# Editing an antibody Fv against an AraC/XylS-type HTH protein

The target is an HTH araC/xylS-type domain-containing protein from Bacteroidota.

Target sequence: MTTIFFTLIRQHFKEQHNVQFYADKLFISRKYLTKVINKTMYKSPRDIIHQVLVVEARMLLRNSNSNVNEVASQLKFSDQASFIKFLKKHVGKSPLEYKGSDLY

Starting Fv, numbered sequentially along each chain: VH: EVQLQQSGAELVKPGASVKLSCKASGYTFTEDDMYWVKQRPGQGPEWIGEINPKNGRTKFNEKFKSKATLTVDKSSSTAYIQLSSLTSEDSAVYYCSSDAYWDDIDITLAYWGQGTTLTVSS VL: DVVMTQTPKFLLVSAGDRVTITCKASQSINSFLAWYQQKPGQSPKLLIYYASTRFTGVPDRFTGSGYGTDFTFTISAVQAEDLAVYFCQQDYFDSTTFGGGTKLEIK

Structure prediction before any mutation:
Amino acid sequence: MTTIFFTLIRQHFKEQHNVQFYADKLFISRKYLTKVINKTMYKSPRDIIHQVLVVEARMLLRNSNSNVNEVASQLKFSDQASFIKFLKKHVGKSPLEYKGSDLY
Amino acid sequence: EVQLQQSGAELVKPGASVKLSCKASGYTFTEDDMYWVKQRPGQGPEWIGEINPKNGRTKFNEKFKSKATLTVDKSSSTAYIQLSSLTSEDSAVYYCSSDAYWDDIDITLAYWGQGTTLTVSS
Amino acid sequence: DVVMTQTPKFLLVSAGDRVTITCKASQSINSFLAWYQQKPGQSPKLLIYYASTRFTGVPDRFTGSGYGTDFTFTISAVQAEDLAVYFCQQDYFDSTTFGGGTKLEIK
């Protein structure tokens, strides 16, 4: 179960952020998926998906010529404001602050 | 705002059946499980069972399997519990309760109806 | 079935006191424990889920902690409106079970 969950995340995470999508692909309920992943990883399925999204967002912001709006679009956030809020929650900085705060 | 509006108090005779209702509003009815809970005065709650409104699947506390039948009507966003072969032991307040789904996290038994008092007079 | 043993059964305290209630599961439920408040004549109200996360609108004087079998619920400074029965509930296994409750009264 856990290995297949990670495989599905790698395949779909850029377009599919919701736990429901992955539960559906696994033919189980969200509640059952949460219990299984908590047992093995001590984290929620949401937190795992969000961690993978954060890693990709950081790579795109640092290693591409894409602006903040283009990164938000590539990762299928509903708008730039949603992406800014997401990144502030998980890294403590806006996407623009993040681009400027590291080696660039 | 999430609301679970339960049907009014019932006074019934031993041996009868009763059907209690719980009308949901303020969320997508088919997306979250609905629970039924029994509570007698001075006692802690007892879980009766739950129903998935999307597909009608149920789980029951073994104690209540032969006592309770759970159904839903998707078109009216209403859940039902039918209690059969009533005895004085069935006199209690019956609650419906729903999960919440917030920020991609499932929260069980998050919202509660006001309760329906069932009195079985012998 | 998982038995939820809640202690104490009764507390009489003064306003401003710190209250601690414990809940012990007969088997590990990881973090799948919730705490509820039931005021007299009212339905239960969810306070804490996943052992330690406050539900929306719940004041921060209410806290929870624990993992596995031993769980603690705390009110840091009790207020008069906190008069209620408090109970825990596990949702880790197929059957959901509740603790017997702790009645909190305020002098």
């Amino acid at each position: 179960m856990t290995t297949i969950f990670f495989t599905l995340i790698r395949q779909h995470f850029k377009e599919q952020h919701n736990v429901q999508f992955y539960a559906d692909k696994l033919f189980i309920s969200r509640k059952y998926l949460t219990k299984v992943i908590n047992k093995t990883m001590y984290k929620s399925p949401r937190d795992i998906i969000h961690q993978v999204l954060v890693v990709e967002a950081r790579m795109l912001l640092r290693n591409s010529n894409s602006n903040v709006n283009e990164v938000a679009s590539q990762l299928k956030f509903s708008d730039q404001a949603s992406f800014i809020k997401f990144l502030k929650k998980h890294v403590g900085k806006s996407p623009l602050e993040y681009k400027g705060s590291d080696l660039y | 705002e999430v609301q679970l509006q339960q049907s009014g108090a019932e006074l019934v005779k031993p041996g009868a059946s009763v059907k209690l209702s719980c009308k949901a509003s303020g969320y997508t009815f088919t997306e979250d499980d609905m629970y039924w809970v029994k509570q007698r005065p001075g006692q802690g709650p007892e879980w009766i069972g739950e129903i998935n409104p999307k597909n009608g699947r149920t789980k029951f506390n073994e104690k209540f399997k032969s006592k309770a039948t759970l159904t839903v009507d998707k078109s009216s966003s209403t859940a039902y519990i039918q209690l059969s072969s009533l005895t004085s032991e069935d006199s209690a307040v019956y609650y419906c309760s729903s999960d919440a789904y917030w920020d991609d996290i499932d929260i069980t038994l998050a919202y509660w109806g006001q309760g329906t008092t069932l009195t079985v007079s012998s | 079935d998982v038995v939820m043993t809640q202690t104490p059964k009764f507390l009489l305290v003064s306003a401003g006191d710190r209250v601690t209630i414990t809940c012990k599961a007969s088997q590990s439920i990881n973090s799948f424990l919730a705490w509820y408040q039931q005021k007299p004549g009212q339905s239960p109200k969810l306070l804490i889920y996943y052992a330690s996360t406050r539900f929306t609108g719940v004041p921060d004087r209410f806290t929870g902690s624990g993992y596995g079998t031993d769980f603690t619920f705390t009110i840091s400074a009790v207020q008069a409106e906190d008069l209620a029965v408090y109970f825990c509930q596990q949702d880790y296994f197929d059957s959901t079970t509740f603790g017997g409750g702790t009645k909190l009264e305020i002098k």

All structures and outcomes here are computed predictions, not measurements, and real binding may differ.

## 1. Heavy-chain D99T

When heavy-chain D99T is modeled, the complex is destabilized. In the starting design, this CDR-H3 aspartate forms a salt bridge with target K31. Threonine is neutral, so the lost charge pairing is a likely cause, although the mutant has no reliable pose to inspect. The starting design remains the current lead.

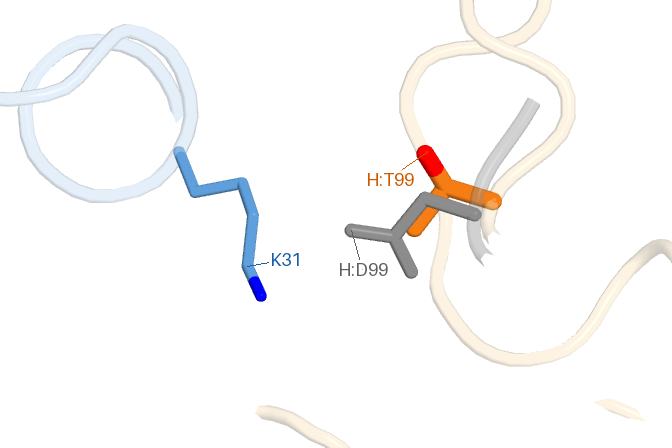
Heavy-chain D99T overlaid on the earlier pose, with the old side chain gray, the new one orange and target K31 blue. Each close-up shows one of several predicted models, with close polar atoms joined by dashes; the text follows the consensus of the predictions, so the two can differ.

## 2. Heavy-chain D103S

The heavy-chain D103S mutant looks like a large step backward in predicted binding. D103, in CDR-H3, forms salt bridges with target R46 and K89, and its backbone hydrogen bonds to R46. The mutant cannot be placed with confidence. Serine could in principle keep a backbone bond, which points to the missing carboxylate as the problem.

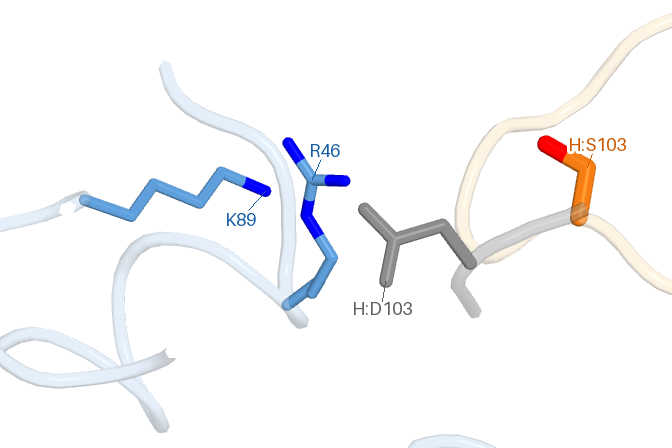
Heavy-chain D103S overlaid on the earlier pose, with target R46 and K89.

## 3. Heavy-chain Y101R

For heavy-chain Y101R, predicted affinity falls far below that of the current lead. The CDR-H3 tyrosine rests against target R30, whereas the mutant has no clear binding mode. An aromatic ring is a good partner for the flat guanidinium group of arginine, and replacing it with another positive charge may introduce repulsion.

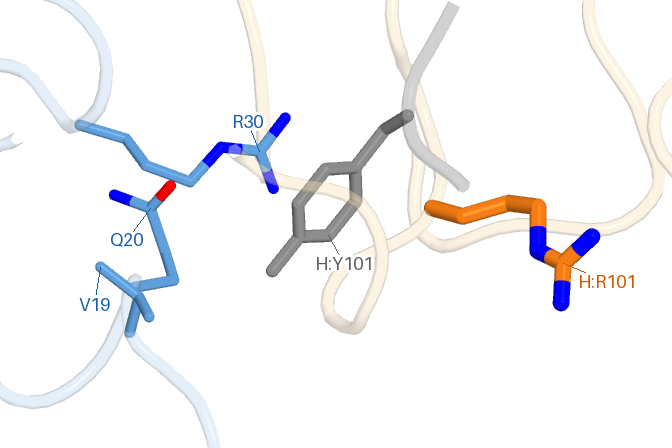
Heavy-chain Y101R with target V19, Q20 and R30.

## 4. Light-chain F32W

Light-chain F32W, applied to this binder, is predicted to yield a much looser complex. F32 in CDR-L1 lies against T34, K35 and N38 on a target helix. Tryptophan is still aromatic, yet the pose becomes uncertain, suggesting that its larger ring system does not fit where the phenyl ring does.

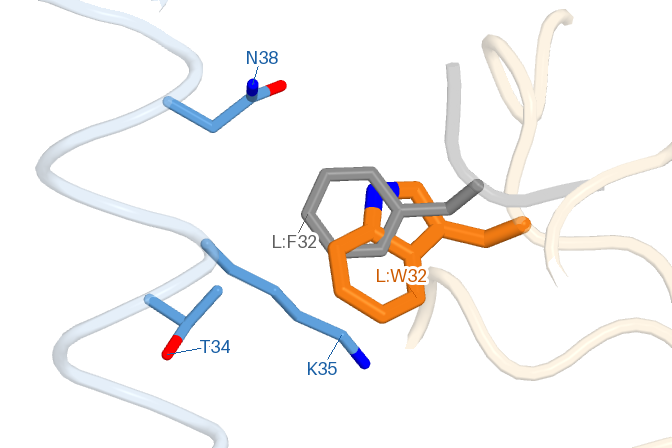
Light-chain F32W with target T34, K35 and N38.

## 5. Heavy-chain I105W

With heavy-chain I105W, the modeled complex seems far more loosely bound. I105 in CDR-H3 sits against target R46, and no dependable arrangement emerges for the mutant. Tryptophan can stack on arginine in other settings, but here its bulk may disturb heavy-chain D103 and D104, which also contact R46.

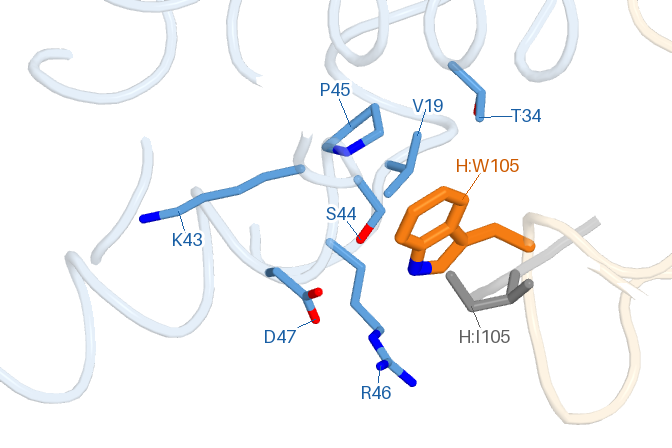
Heavy-chain I105W overlaid on the earlier pose, with target residues including V19, T34, S44 and R46.

## 6. Heavy-chain D103W

Modeling heavy-chain D103W strongly destabilizes the complex. Tryptophan cannot reproduce the aspartate's salt bridges to target R46 and K89, and its own contacts are unresolved. Both a small polar residue and a large aromatic one fare badly here, so negative charge probably matters more than size.

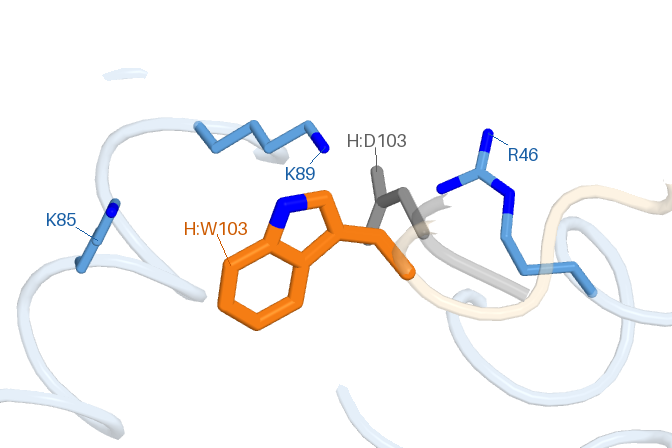
Heavy-chain D103W with target R46, K85 and K89.

## 7. Heavy-chain R57K and D104E, light-chain Y92W

The mutant combining heavy-chain R57K and D104E with light-chain Y92W looks like an improvement in the prediction. It becomes the current lead, and all three edits carry forward.

Heavy-chain position 57, in CDR-H2, makes no lasting target contact as either arginine or lysine. In CDR-H3, E104 keeps the aspartate's packing against target N18 and R46 and its hydrogen bond to the V19 backbone, though it no longer packs against V19. In CDR-L3, W92 keeps the hydrogen bond from its backbone to target K35 and adds packing against K35 and K39. A broad indole ring suits the long aliphatic stems of lysines, which could explain the gain, but no edit is tested alone.

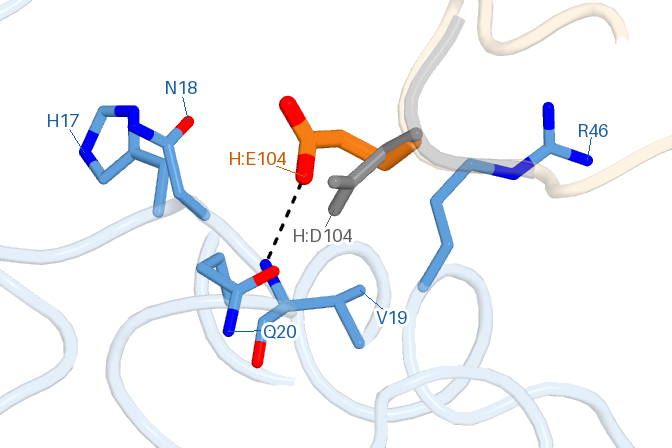
Heavy-chain D104E with target H17, N18, V19, Q20 and R46.

## 8. Heavy-chain G56D

For heavy-chain G56D, predicted affinity stays about level with the current lead, and the edit is not kept. Neither residue at this CDR-H2 position holds a contact with the target. Even against a basic surface, an added acid seems to bring little without a partner in reach.

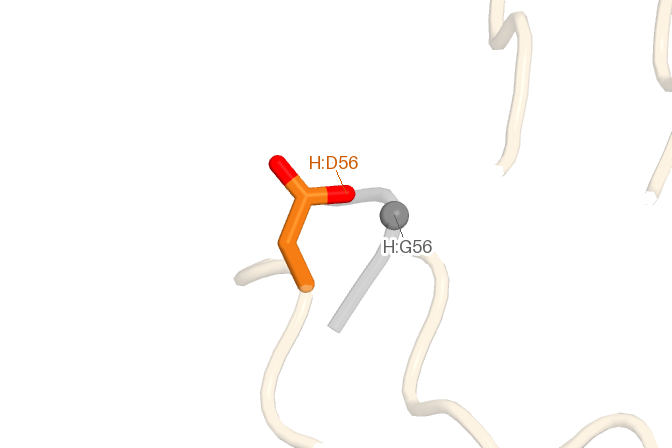
Heavy-chain G56D, with no target residue close enough to draw.

## 9. Heavy-chain T108F

Heavy-chain T108F yields a much looser binder in the model. T108 in CDR-H3 only grazes target K31, and phenylalanine leaves the binding mode undefined. The ring may crowd the acidic residues around K31 or reshape the loop, but so slight a contact does not settle the cause.

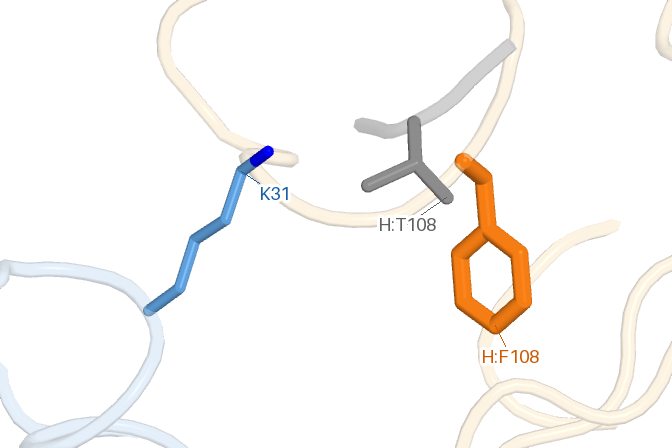
Heavy-chain T108F overlaid on the earlier pose, with target K31.

## 10. Light-chain N30W

With light-chain N30W, the predicted complex seems much more loosely bound. This CDR-L1 asparagine hydrogen bonds to target N38 in the starting design and only brushes N38 and K39 in the current lead. The mutant has no trustworthy pose, perhaps because the space suits a small polar group and cannot take an indole.

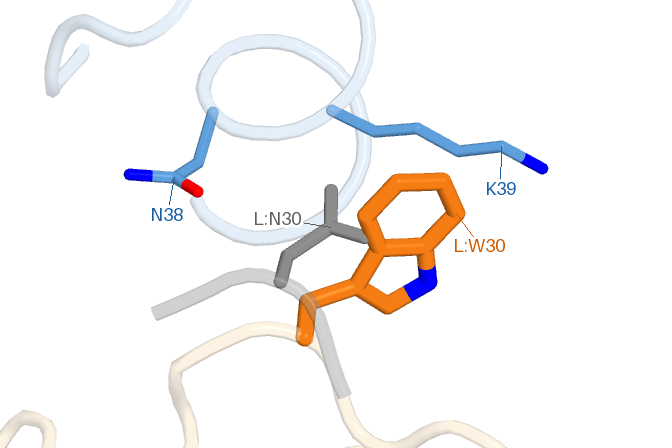
Light-chain N30W with target N38 and K39.

## 11. Heavy-chain D106Q

When heavy-chain D106Q is modeled, the complex is severely destabilized. D106 in CDR-H3 lies against target R30 and K31 and forms a salt bridge with R30. With glutamine, which is longer and neutral, the Fv is no longer placed reliably. Polarity alone appears insufficient beside these basic residues.

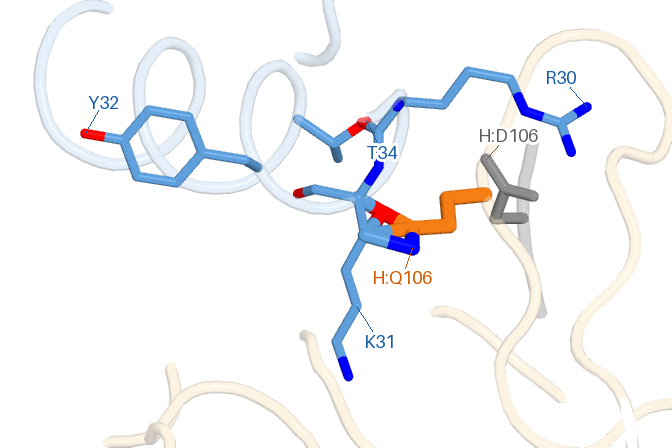
Heavy-chain D106Q with target R30, K31, Y32 and T34.

## 12. Heavy-chain D106W, light-chain D91Y and W92T

The mutant carrying heavy-chain D106W with light-chain D91Y and W92T looks like a major step backward in computed binding. D106W removes the charge that pairs with target R30, and W92T removes the ring lying against target K35 and K39. D91Y adds bulk where the CDR-L3 backbone hydrogen bonds to K35. The new pose is uncertain and blame cannot be divided, though the result agrees with heavy-chain D106Q.

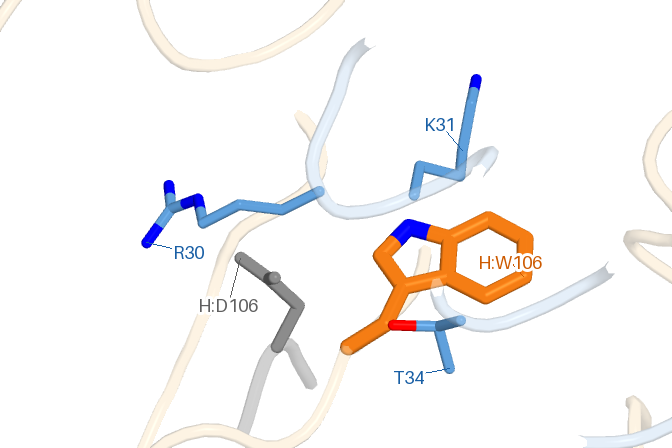
Heavy-chain D106W with target R30, K31 and T34.

## 13. Heavy-chain W102I

For heavy-chain W102I, predicted affinity improves greatly, and this mutant becomes the current lead. Neither tryptophan nor isoleucine makes a persistent target contact, so the contacts do not explain the gain. Position 102 lies between Y101 and D103 in CDR-H3, and one possibility is that a smaller, branched side chain favors the loop shape that presents them.

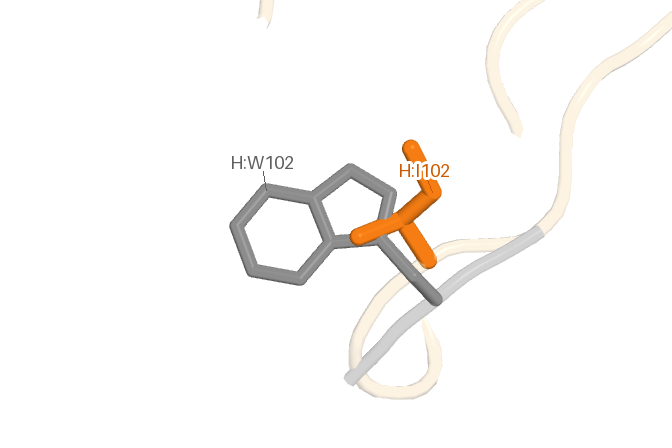
Heavy-chain W102I, with no target residue near enough to show.

## 14. Heavy-chain D99N and Y101S, light-chain F32E

Heavy-chain D99N and Y101S, applied with light-chain F32E, are expected to yield a far looser binder. D99N neutralizes a partner of target K31, Y101S removes the ring against R30, and F32E removes the ring against T34, K35 and N38. No convincing pose results. Any of these losses could contribute, and an acid near target K35 evidently does not make up for them.

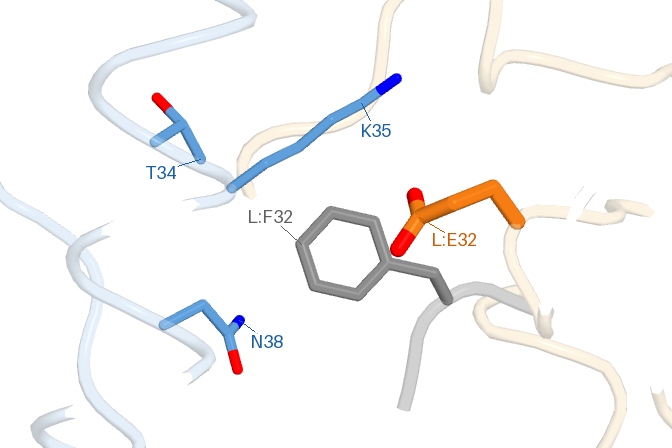
Light-chain F32E with target T34, K35 and N38.

## 15. Heavy-chain E50D and Y101E, light-chain Y50Q

With heavy-chain E50D and Y101E plus light-chain Y50Q, the modeled complex seems far more loosely bound. Shortening heavy-chain E50, in CDR-H2, loses its faint contact with target K31. Light-chain position 50, in CDR-L2, has no stable contact before or after. Heavy-chain E101 still lies against target R30, as the tyrosine does.

Elsewhere, heavy-chain I105 loses its packing against target R46, while E104 gains packing against target V19, hinting at a shift in CDR-H3. Placing an acid beside R30 thus does not guarantee a gain, although the effect of Y101E cannot be separated from the others.

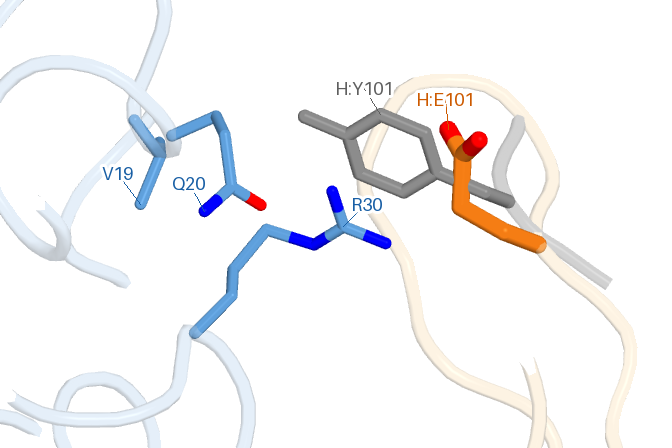
Heavy-chain Y101E with target V19, Q20 and R30.

## 16. Heavy-chain Y35G, Y101H and E104F

When heavy-chain Y35G, Y101H and E104F are modeled together, the complex is greatly destabilized. Glycine cannot make the hydrogen bond from CDR-H1 Y35 to target K31, and histidine offers R30 a smaller ring. Phenylalanine lacks the carboxylate that lets E104 bond to the target V19 backbone. The mutant's geometry is unresolved, and no single edit can be blamed.

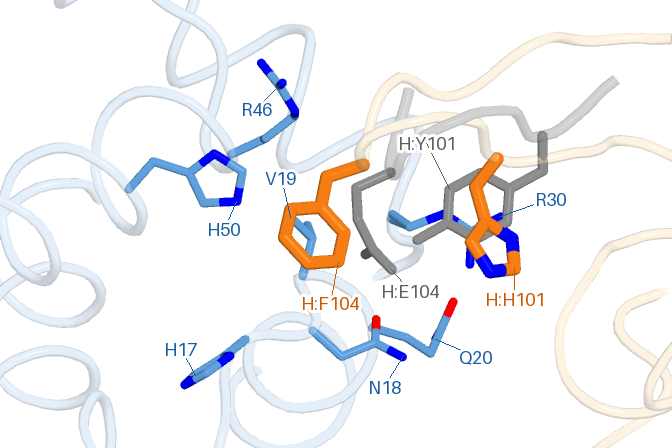
Heavy-chain E104F and Y101H with target residues including N18, V19, R30 and R46.

## 17. Light-chain Y50H

Honestly, the light-chain Y50H mutant looks like a wash in the prediction, so the current lead stands. Neither ring engages the target consistently from this CDR-L2 position, which probably explains why the exchange is tolerated.

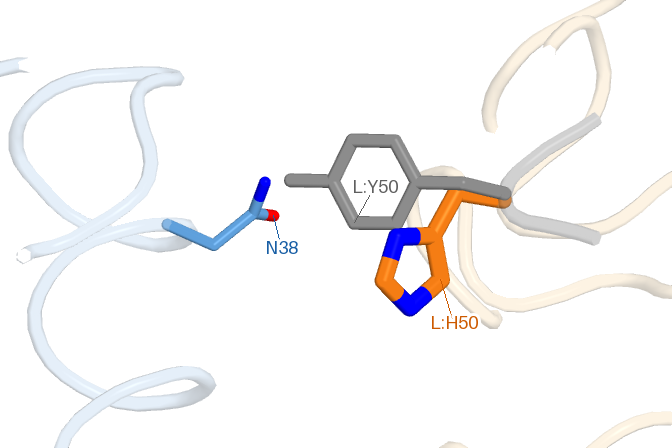
Light-chain Y50H with target N38.

## 18. Heavy-chain D32V

For heavy-chain D32V, predicted affinity improves over the current lead, and the edit is kept. This CDR-H1 aspartate forms a salt bridge with target R30 in the starting design, but by now it only skims R30, as does valine. Meanwhile, the backbone of neighboring heavy-chain E31 gains a hydrogen bond to R30. Valine may help by adjusting the loop, at little cost because the salt bridge is already gone.

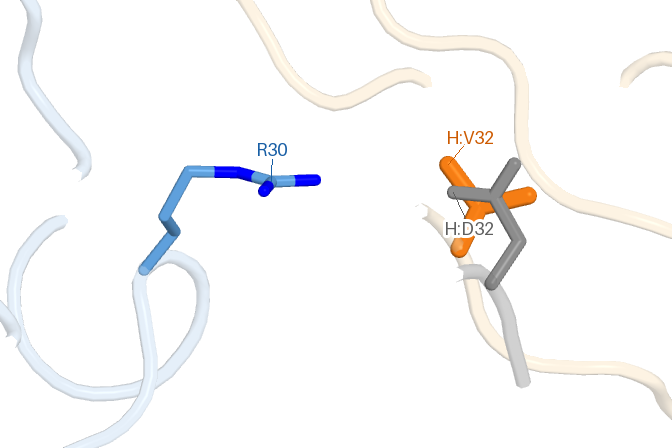
Heavy-chain D32V with target R30.

## The final design and what the target wants

The best design carries heavy-chain D32V, R57K, W102I and D104E with light-chain Y92W. It is predicted to bind far better than the start, and its interface is modeled with confidence.

Final sequence: VH: EVQLQQSGAELVKPGASVKLSCKASGYTFTEVDMYWVKQRPGQGPEWIGEINPKNGKTKFNEKFKSKATLTVDKSSSTAYIQLSSLTSEDSAVYYCSSDAYIDEIDITLAYWGQGTTLTVSS VL: DVVMTQTPKFLLVSAGDRVTITCKASQSINSFLAWYQQKPGQSPKLLIYYASTRFTGVPDRFTGSGYGTDFTFTISAVQAEDLAVYFCQQDWFDSTTFGGGTKLEIK

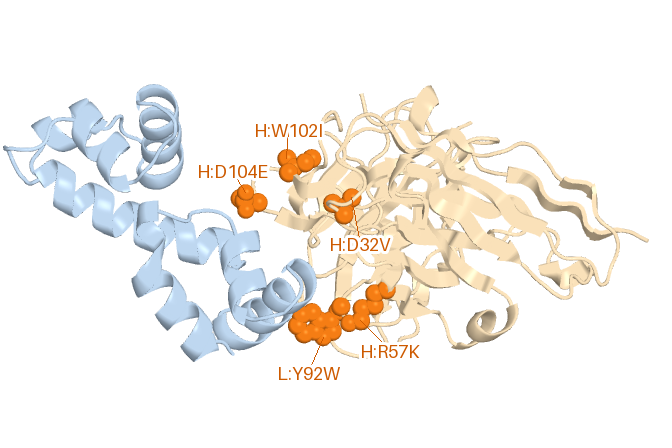
The final complex, with the target pale blue, the binder pale orange and side chains that differ from the start as orange spheres.

The predictions favor acids placed directly against the target's basic residues. Heavy-chain D33, E50 and D99 pair with target K31, supported by a hydrogen bond from heavy-chain Y35. Heavy-chain D106 pairs with target R30, and D103 with target R46 and K89. Single edits support keeping the aspartates at 99, 103 and 106. At heavy-chain 104, either acid reaches the target V19 backbone.

For packing, the predictions favor heavy-chain Y101 against target R30, heavy-chain I105 against target R46, and light-chain F32 against target T34, K35 and N38. Light-chain W92 covers target K35 and K39, though its benefit is seen only in combination, and the backbones of light-chain D91 and W92 hold K35. The small, polar light-chain N30 bonds to target N38, while light-chain framework Y67 rests on target Y42.

The edits to avoid, by these predictions, are those that neutralize an engaged acid, put arginine at heavy-chain 101, or introduce a bulkier aromatic side chain at heavy-chain 105 or 108 or light-chain 30 or 32. Beside the contact residues, the predictions favor compact, branched hydrophobic side chains: isoleucine at heavy-chain 102 and valine at heavy-chain 32.